Designing a minibinder against an Ophiocordyceps Impact domain

The target is an Impact N-terminal domain-containing protein from the fungus Ophiocordyceps, possibly just one domain of it. Its site comprises a strand, an adjoining hydrophobic surface, and nearby loops and helices. All structures and binding effects here are computed, not measured in a laboratory.

Target sequence: MTTKTTTDELADEVSAINSIYGPGTLTATEREGEYTIKLATSTLRLRFPPRYPFGTEAPSVLGCVSVVEHKSSFVAHAHAIRSPTEARTRLASLLSSNRRLRDATHNIVAWRVRGEGQVTFSDCDDDGEAAAGGRLLRLLQLCDAWDVLVVVSRWFGGVRLGPRRFALINAVAREALVRGGWVAS

Starting binder, 63 residues: MKKKYKLEIELDNEKFEAKVKIEIDGKKYYLTLFFKPKGKKRLSILDIIEIIEIVLEIIKELA

The predicted pose of the binder on its target:
Amino acid sequence: MTTKTTTDELADEVSAINSIYGPGTLTATEREGEYTIKLATSTLRLRFPPRYPFGTEAPSVLGCVSVVEHKSSFVAHAHAIRSPTEARTRLASLLSSNRRLRDATHNIVAWRVRGEGQVTFSDCDDDGEAAAGGRLLRLLQLCDAWDVLVVVSRWFGGVRLGPRRFALINAVAREALVRGGWVAS
Amino acid sequence: MKKKYKLEIELDNEKFEAKVKIEIDGKKYYLTLFFKPKGKKRLSILDIIEIIEIVLEIIKELA
Repeated sequence: MTTKTTTDELADEVSAINSIYGPGTLTATEREGEYTIKLATSTLRLRFPPRYPFGTEAPSVLGCVSVVEHKSSFVAHAHAIRSPTEARTRLASLLSSNRRLRDATHNIVAWRVRGEGQVTFSDCDDDGEAAAGGRLLRLLQLCDAWDVLVVVSRWFGGVRLGPRRFALINAVAREALVRGGWVAS
Repeated sequence: MKKKYKLEIELDNEKFEAKVKIEIDGKKYYLTLFFKPKGKKRLSILDIIEIIEIVLEIIKELA
């Protein structure tokens, strides 16, 4: 038998925080009066007294934080391609073989390939992440990366990133490009 | 490389204090932070987030 302790005032405040910082920032746990709070670098637990925000008792914060990347937040894949047709085929194959990528909120795409002679081809796709495709293509240009398809997959994890998301997108993409040999490190 | 730490923050609205216990690799750190809410009689979740962010910055310096 457990005590339910969520006041309307706490619920309203949790909703306001999730509007400010993004959905899923505060998530109720199985323990009454307890929430997880997801911040940019940490996930912690908040415990609210039964009468919060009334009374004299204050909330407490608990955390056991391991430095384990959220594997589902950003993932980059880089693949060699020889043509614009192969860019499309490789993207389709990647998505068809990987349900987690199909379930991603956004799959941001950029590719560049050299054709015959001095002809070049490139393209990008935001997939709903405004401006991200063009920035990823710009990264490929700045790195002088050719004959490569890059896909950056993002799952919303409740962390509000704003403009910082572009730095994260570029960081994971650059790491994949270095690992694959398109960029010297 | 994984780094793990434990964090506990106990807040006291009457004393306007946050007592912080941090454990990194078995070494324990104890801090008391003092706060004064602007015209408030109670701690809001925004205030708690600010306190957490300060503590997380302190942890980065300790780690």

The binder's first strand pairs with target V61, G63, V65 and V67. Its helix lays I45, L46, I48, I49, I52 and L56 against the target. Each variant changes the running best, initially this design, and is compared with it.

Do K28E and S44T make a better or a worse binder? Neither; predicted binding stays comparable, and the changes are dropped. Binder position 28 has no steady target contact with either charge, and threonine, like serine, only grazes target E13 and Y52. The pose shifts without benefit.

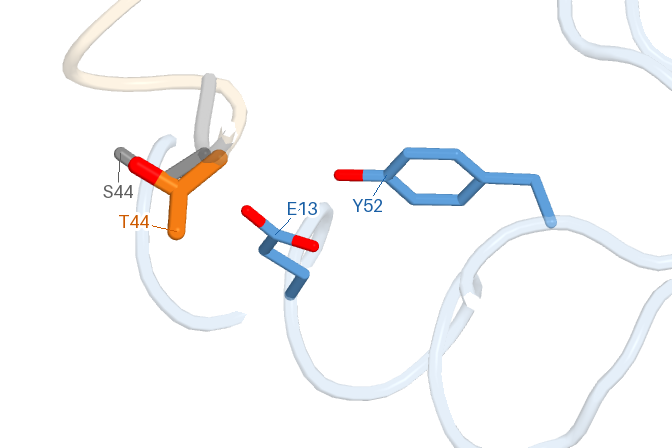
S44T near target E13 and Y52, with the old binder laid onto the new pose, the old side chain gray, the new one orange and target residues blue. Throughout, dashed lines are the polar contacts of just the one model drawn; a bond that most other predictions lack is treated as absent in the text.

Would you expect I45W to help the binder engage the target? No, it is predicted to hinder engagement. Binder I45 nestles against target E13, I17, L26 and F48, and its backbone hydrogen-bonds to E13. The variant cannot be placed confidently, which suggests that tryptophan is too bulky for this pocket.

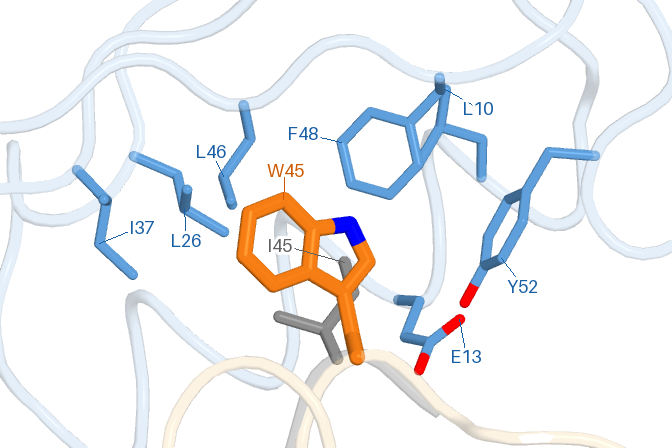
I45W on the earlier pose, amid target E13, L26, I37 and F48.

How would you rate E14Q with I52F? Harmful, by prediction. Binder E14 rests on target T56 and I52 on target L39, L44 and V61, but the variant has no reliable pose. A rigid ring may crowd that hydrophobic patch, though neither change is tested alone.

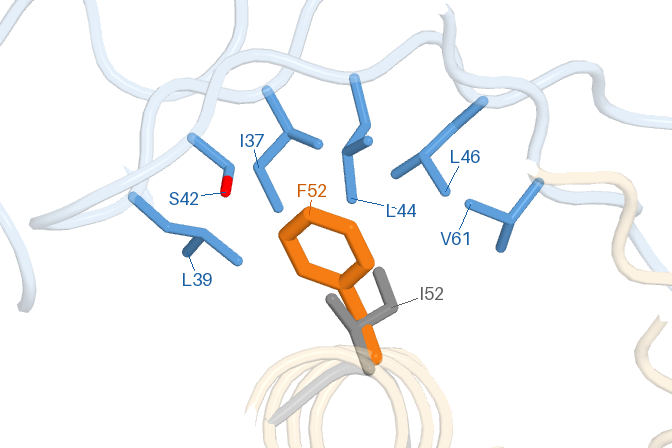
I52F on the earlier pose, beside target L39, L44 and V61.

Does binding get worse or better with R42H, L46E, I48F and L56S? Worse, the prediction says, with no convincing placement. The original residues contact target P53, I17 and Y21, P59, and S42, respectively. Adding charge, bulk and polarity to the helix's greasy face could all contribute.

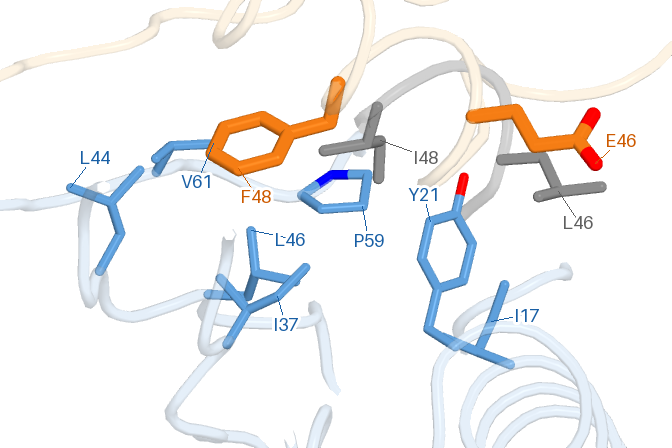
L46E and I48F on the earlier pose, near target I17, Y21 and P59.

Is the interaction likely to be reinforced by Y5F and L43I? Yes, it is predicted to be, and this becomes the running best. Binder F5 keeps the backbone hydrogen bond to target V65 and adds packing on V65 and V67, nonpolar partners for its ring. Position 43 only brushes target Y52, before and after. This variant alone cannot divide the credit.

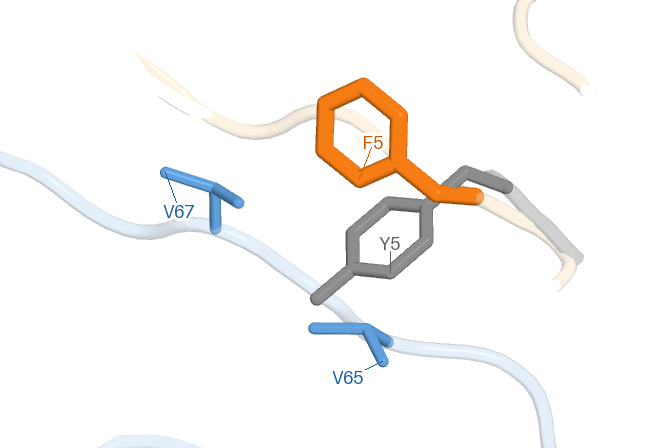
Y5F beside target V65 and V67, with the old binder laid onto the new pose.

Do K2Y, F5M, L11V and D12F improve or worsen the binder? They worsen predicted binding and leave the pose uncertain. Binder K2 and D12 scarcely meet the target, whereas F5 covers target V65 and V67, and L11 sits on target P59. Losing the ring and shortening the leucine may loosen both ends of the strand.

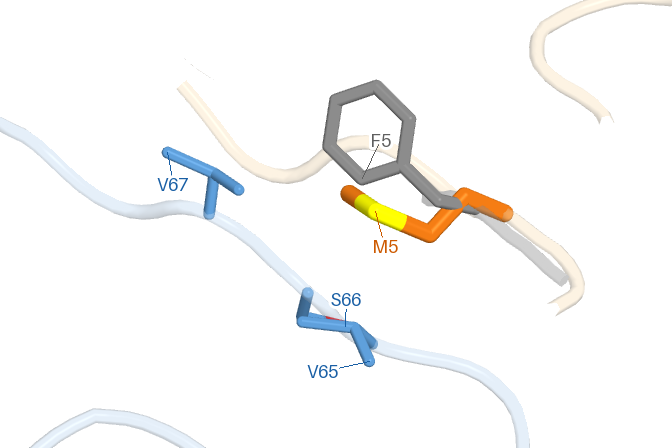
F5M on the earlier pose, beside target V65, S66 and V67.

Should S44A and L56F help engagement? No, modelled engagement seems unaffected, so neither is kept. Binder position 44 stays marginal. F56 retains leucine's contacts with target S42 and V65 and also reaches target L44, so there appears to be room for a ring but little reward.

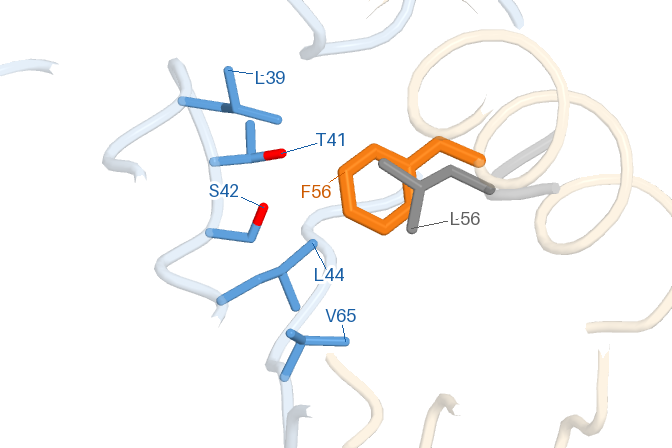
L56F among target S42, L44 and V65.

How would you rate the reversal I43L? Harmful, in the prediction. Both residues hardly touch target Y52, yet binder L11 loses its packing on target P59. This supports a role for I43 in the earlier gain, perhaps because a side chain that branches near the backbone helps shape the loop.

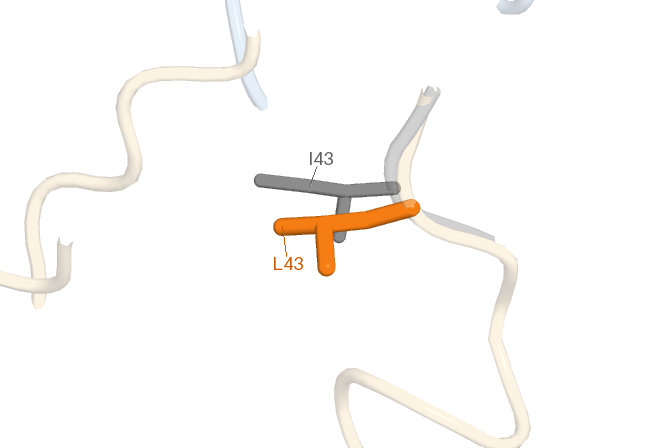
I43L, with the old binder laid onto the new pose and no target residue close enough to draw.

Does binding get worse or better with I9F and E57K? It is computed to get worse, and no dependable pose emerges. Binder I9 both pairs with and packs on target V61, while binder E57 only skims target H70. A ring might disturb the strand pairing, but the charge reversal could also matter.

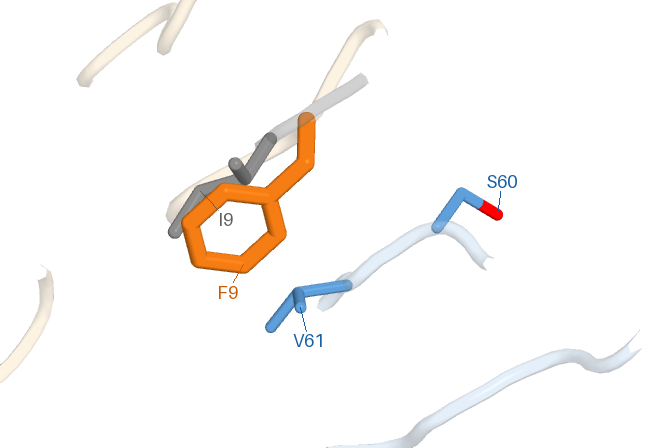
I9F on the earlier pose, beside target S60 and V61.

Is I43E likely to reinforce the interaction? No, it is predicted to undermine it severely, leaving no trustworthy pose. The slight contact of binder I43 with target Y52 cannot explain so large a loss. Since leucine also falls short, the loop may depend on isoleucine's shape as well as its hydrophobicity.

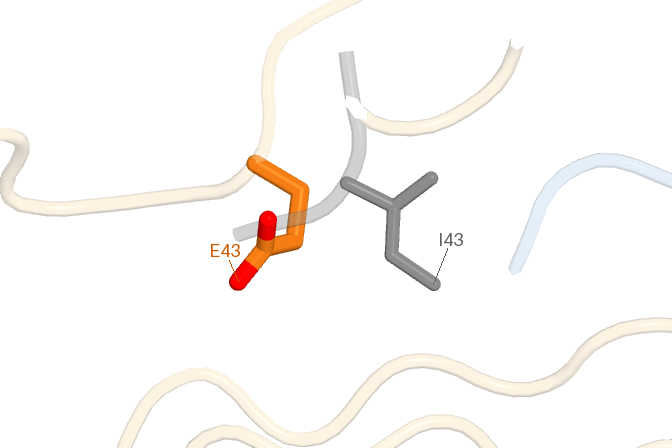
I43E, with no target residue close enough to draw.

Do K3E, K6L, E53T and E57T give a better or a worse binder? A worse one, by prediction, with its placement in doubt. Binder K3 pairs with target V67 through its backbone, and the other residues make little or no contact. These contacts do not explain the loss.

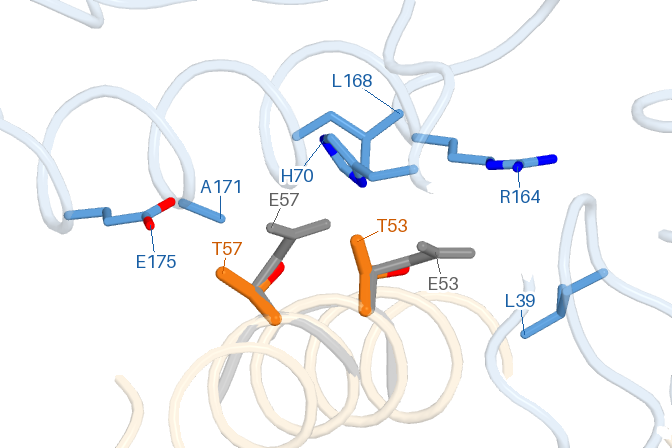
E57T and E53T on the earlier pose, near target L39, H70, R164 and L168.

Would you expect N13Y to help engagement? No, it is predicted to hinder it. Binder N13 hydrogen-bonds to the backbone of target E57 and lies against A58. With tyrosine the pose becomes unreliable, perhaps because the large ring fits poorly against this target loop.

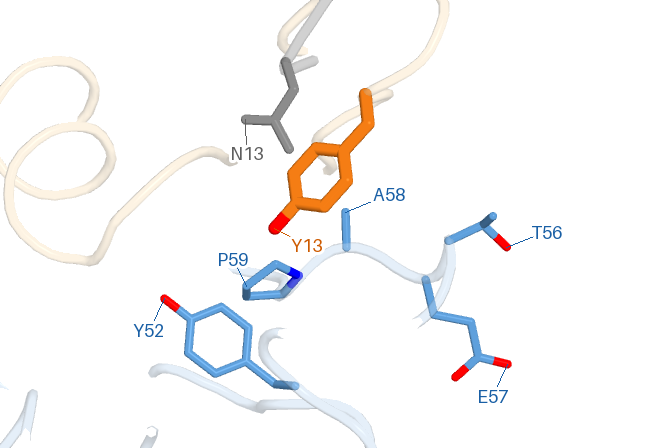
N13Y near target T56, E57, A58 and P59.

How would you rate F5Y, N13Q, E14Q and E53Y together? Neutral, by prediction, and none is kept. Binder Y5 packs on target V65 and V67 as F5 does, so either ring can serve. Q13 loses the hydrogen bond but stays on target A58, Q14 remains peripheral, and Y53 gains contact with target L39. Binder D47 now meets target R164, while binder K40 brings a like charge near it. Gains and losses may cancel.

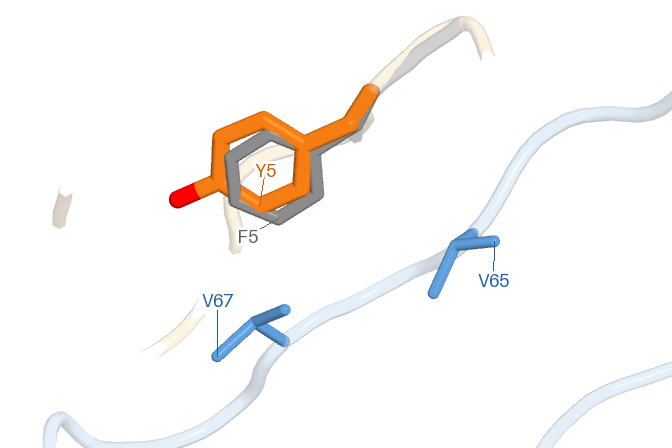
F5Y beside target V65 and V67, with the old binder laid onto the new pose.

Does binding get worse or better with K4W, L7V, I49Q and E53I? Far worse, as modelled, and no credible pose remains. Binder K4 and E53 contribute little contact, but L7 rests on target L44, and I49 on target I17, Y21 and I37. A polar glutamine in that hydrophobic patch is a plausible but unproven cause.

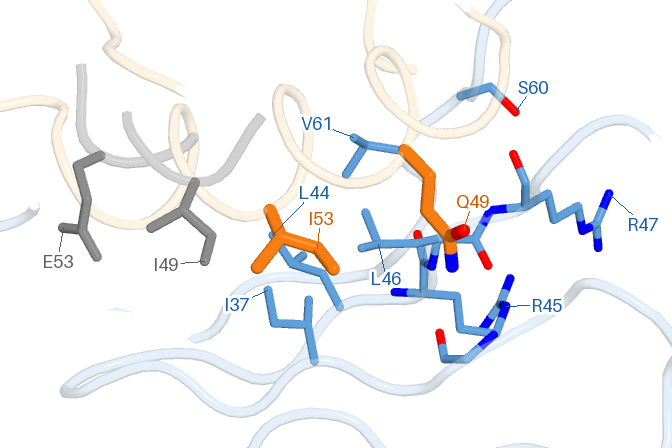
I49Q and E53I on the earlier pose, near target I37, L44, L46 and V61.

Is R42Y likely to reinforce the interaction? Yes, predicted binding improves, making this the running best. Binder R42 has a salt bridge to target E13, a hydrogen bond to Y52 and packing on P53. Tyrosine gives up the polar links to lie against both Y52 and P53, and the backbone of binder I43 now hydrogen-bonds to Y52. Ring-on-ring packing seems to suit this loop.

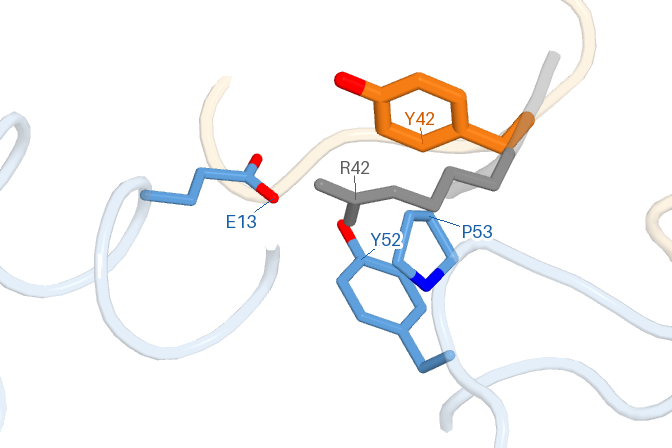
R42Y beside target E13, Y52 and P53.

Does L7I make a better or a worse binder? Neither; the prediction is comparable, and the running best stands. Binder position 7 keeps its backbone bond to target G63 and trades packing on target L44 for V65. Binder K6 gains contact with target C64, while binder E57 leaves target L168, apparently an even exchange.

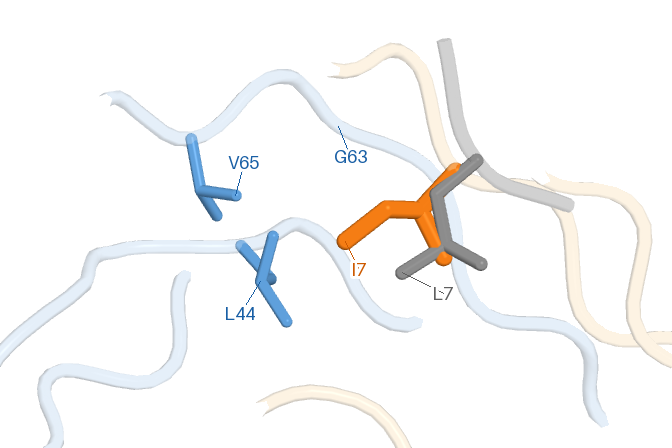
L7I among target L44, G63 and V65.

Would you expect I9F, L11Y, S44Y and K60Y to help engagement? No, they are predicted to hinder it. The pose shifts, and binder F9 and Y11 lose their backbone bonds to target V61 and P59. Binder Y60 trades target V67 and a salt bridge to E69 for H70, while Y44 settles on target E13 and P53. Binder L7, E8 and N13 also lose contacts. New packing on target A171 and E175 seems not to repay the frayed strand pairing.

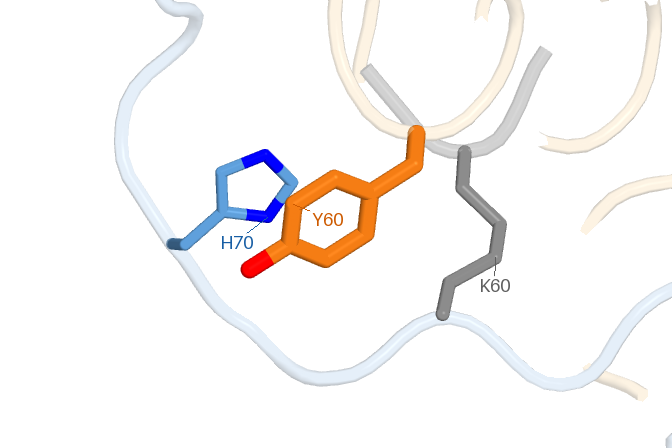
K60Y beside target H70, with the old binder laid onto the new pose.

How would you rate L7I, F34K, L46A and E53L? Highly beneficial, by prediction, and all are kept. Binder I7 again moves onto target V65, and K34 drops a faint contact with target L142 and C143. A46 gives up leucine's packing on target I17 and Y21, and L53 exchanges a salt bridge with target R135 for a light touch on L39. The pose shifts, and binder M1, K2 and K3 gain contacts with target V67 and E69, extending the strand pairing. Shedding old contacts may permit this fit. L7I alone is neutral, and no single change can claim the gain.

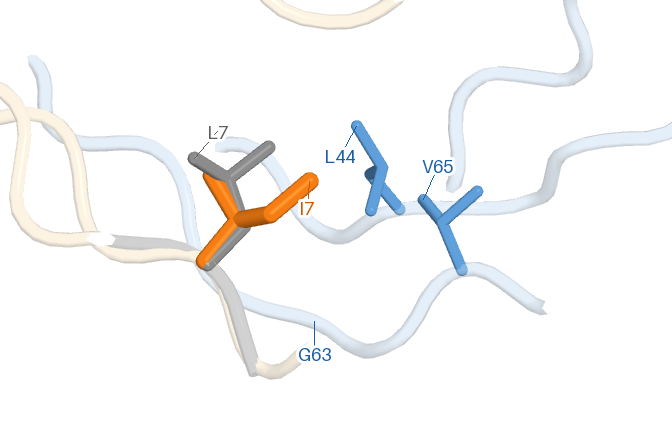
L7I among target L44, G63 and V65, with the old binder laid onto the new pose.

This last variant is the best overall, predicted to bind far better than the start. It carries Y5F, L7I, F34K, R42Y, L43I, L46A and E53L.

Final binder: MKKKFKIEIELDNEKFEAKVKIEIDGKKYYLTLKFKPKGKKYISIADIIEIILIVLEIIKELA

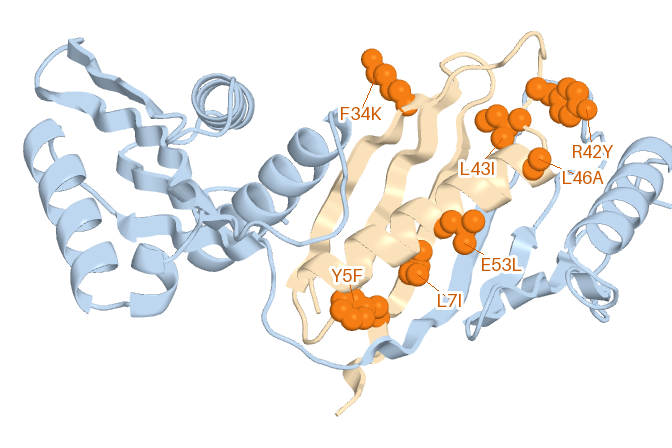
The final complex, with the target pale blue, the binder pale orange and side chains that differ from the start as orange spheres.

The predictions favor a binder strand paired along target V61 to E69, with an aromatic ring at binder position 5 and aliphatic side chains at 7, 9 and 11. On the helix they favor isoleucines at 45, 48, 49 and 52, covering the hydrophobic surface around target I17, F48, P59, I37 and L39. Between strand and helix, they favor tyrosine at 42 against target Y52 and P53, and isoleucine at 43. In the final model, binder Y29, L31 and the helix's far end also rest on the target helix around L168 and A171.

The predictions argue against tryptophan at binder position 45 or 13's replacement by tyrosine, and against leucine or especially glutamate at 43. Less certainly, since they come with other changes, they disfavor rings at 9, 11, 48 and 52 and a polar residue at 49. Extra contacts alone do not promise a gain, particularly when they cost strand pairing.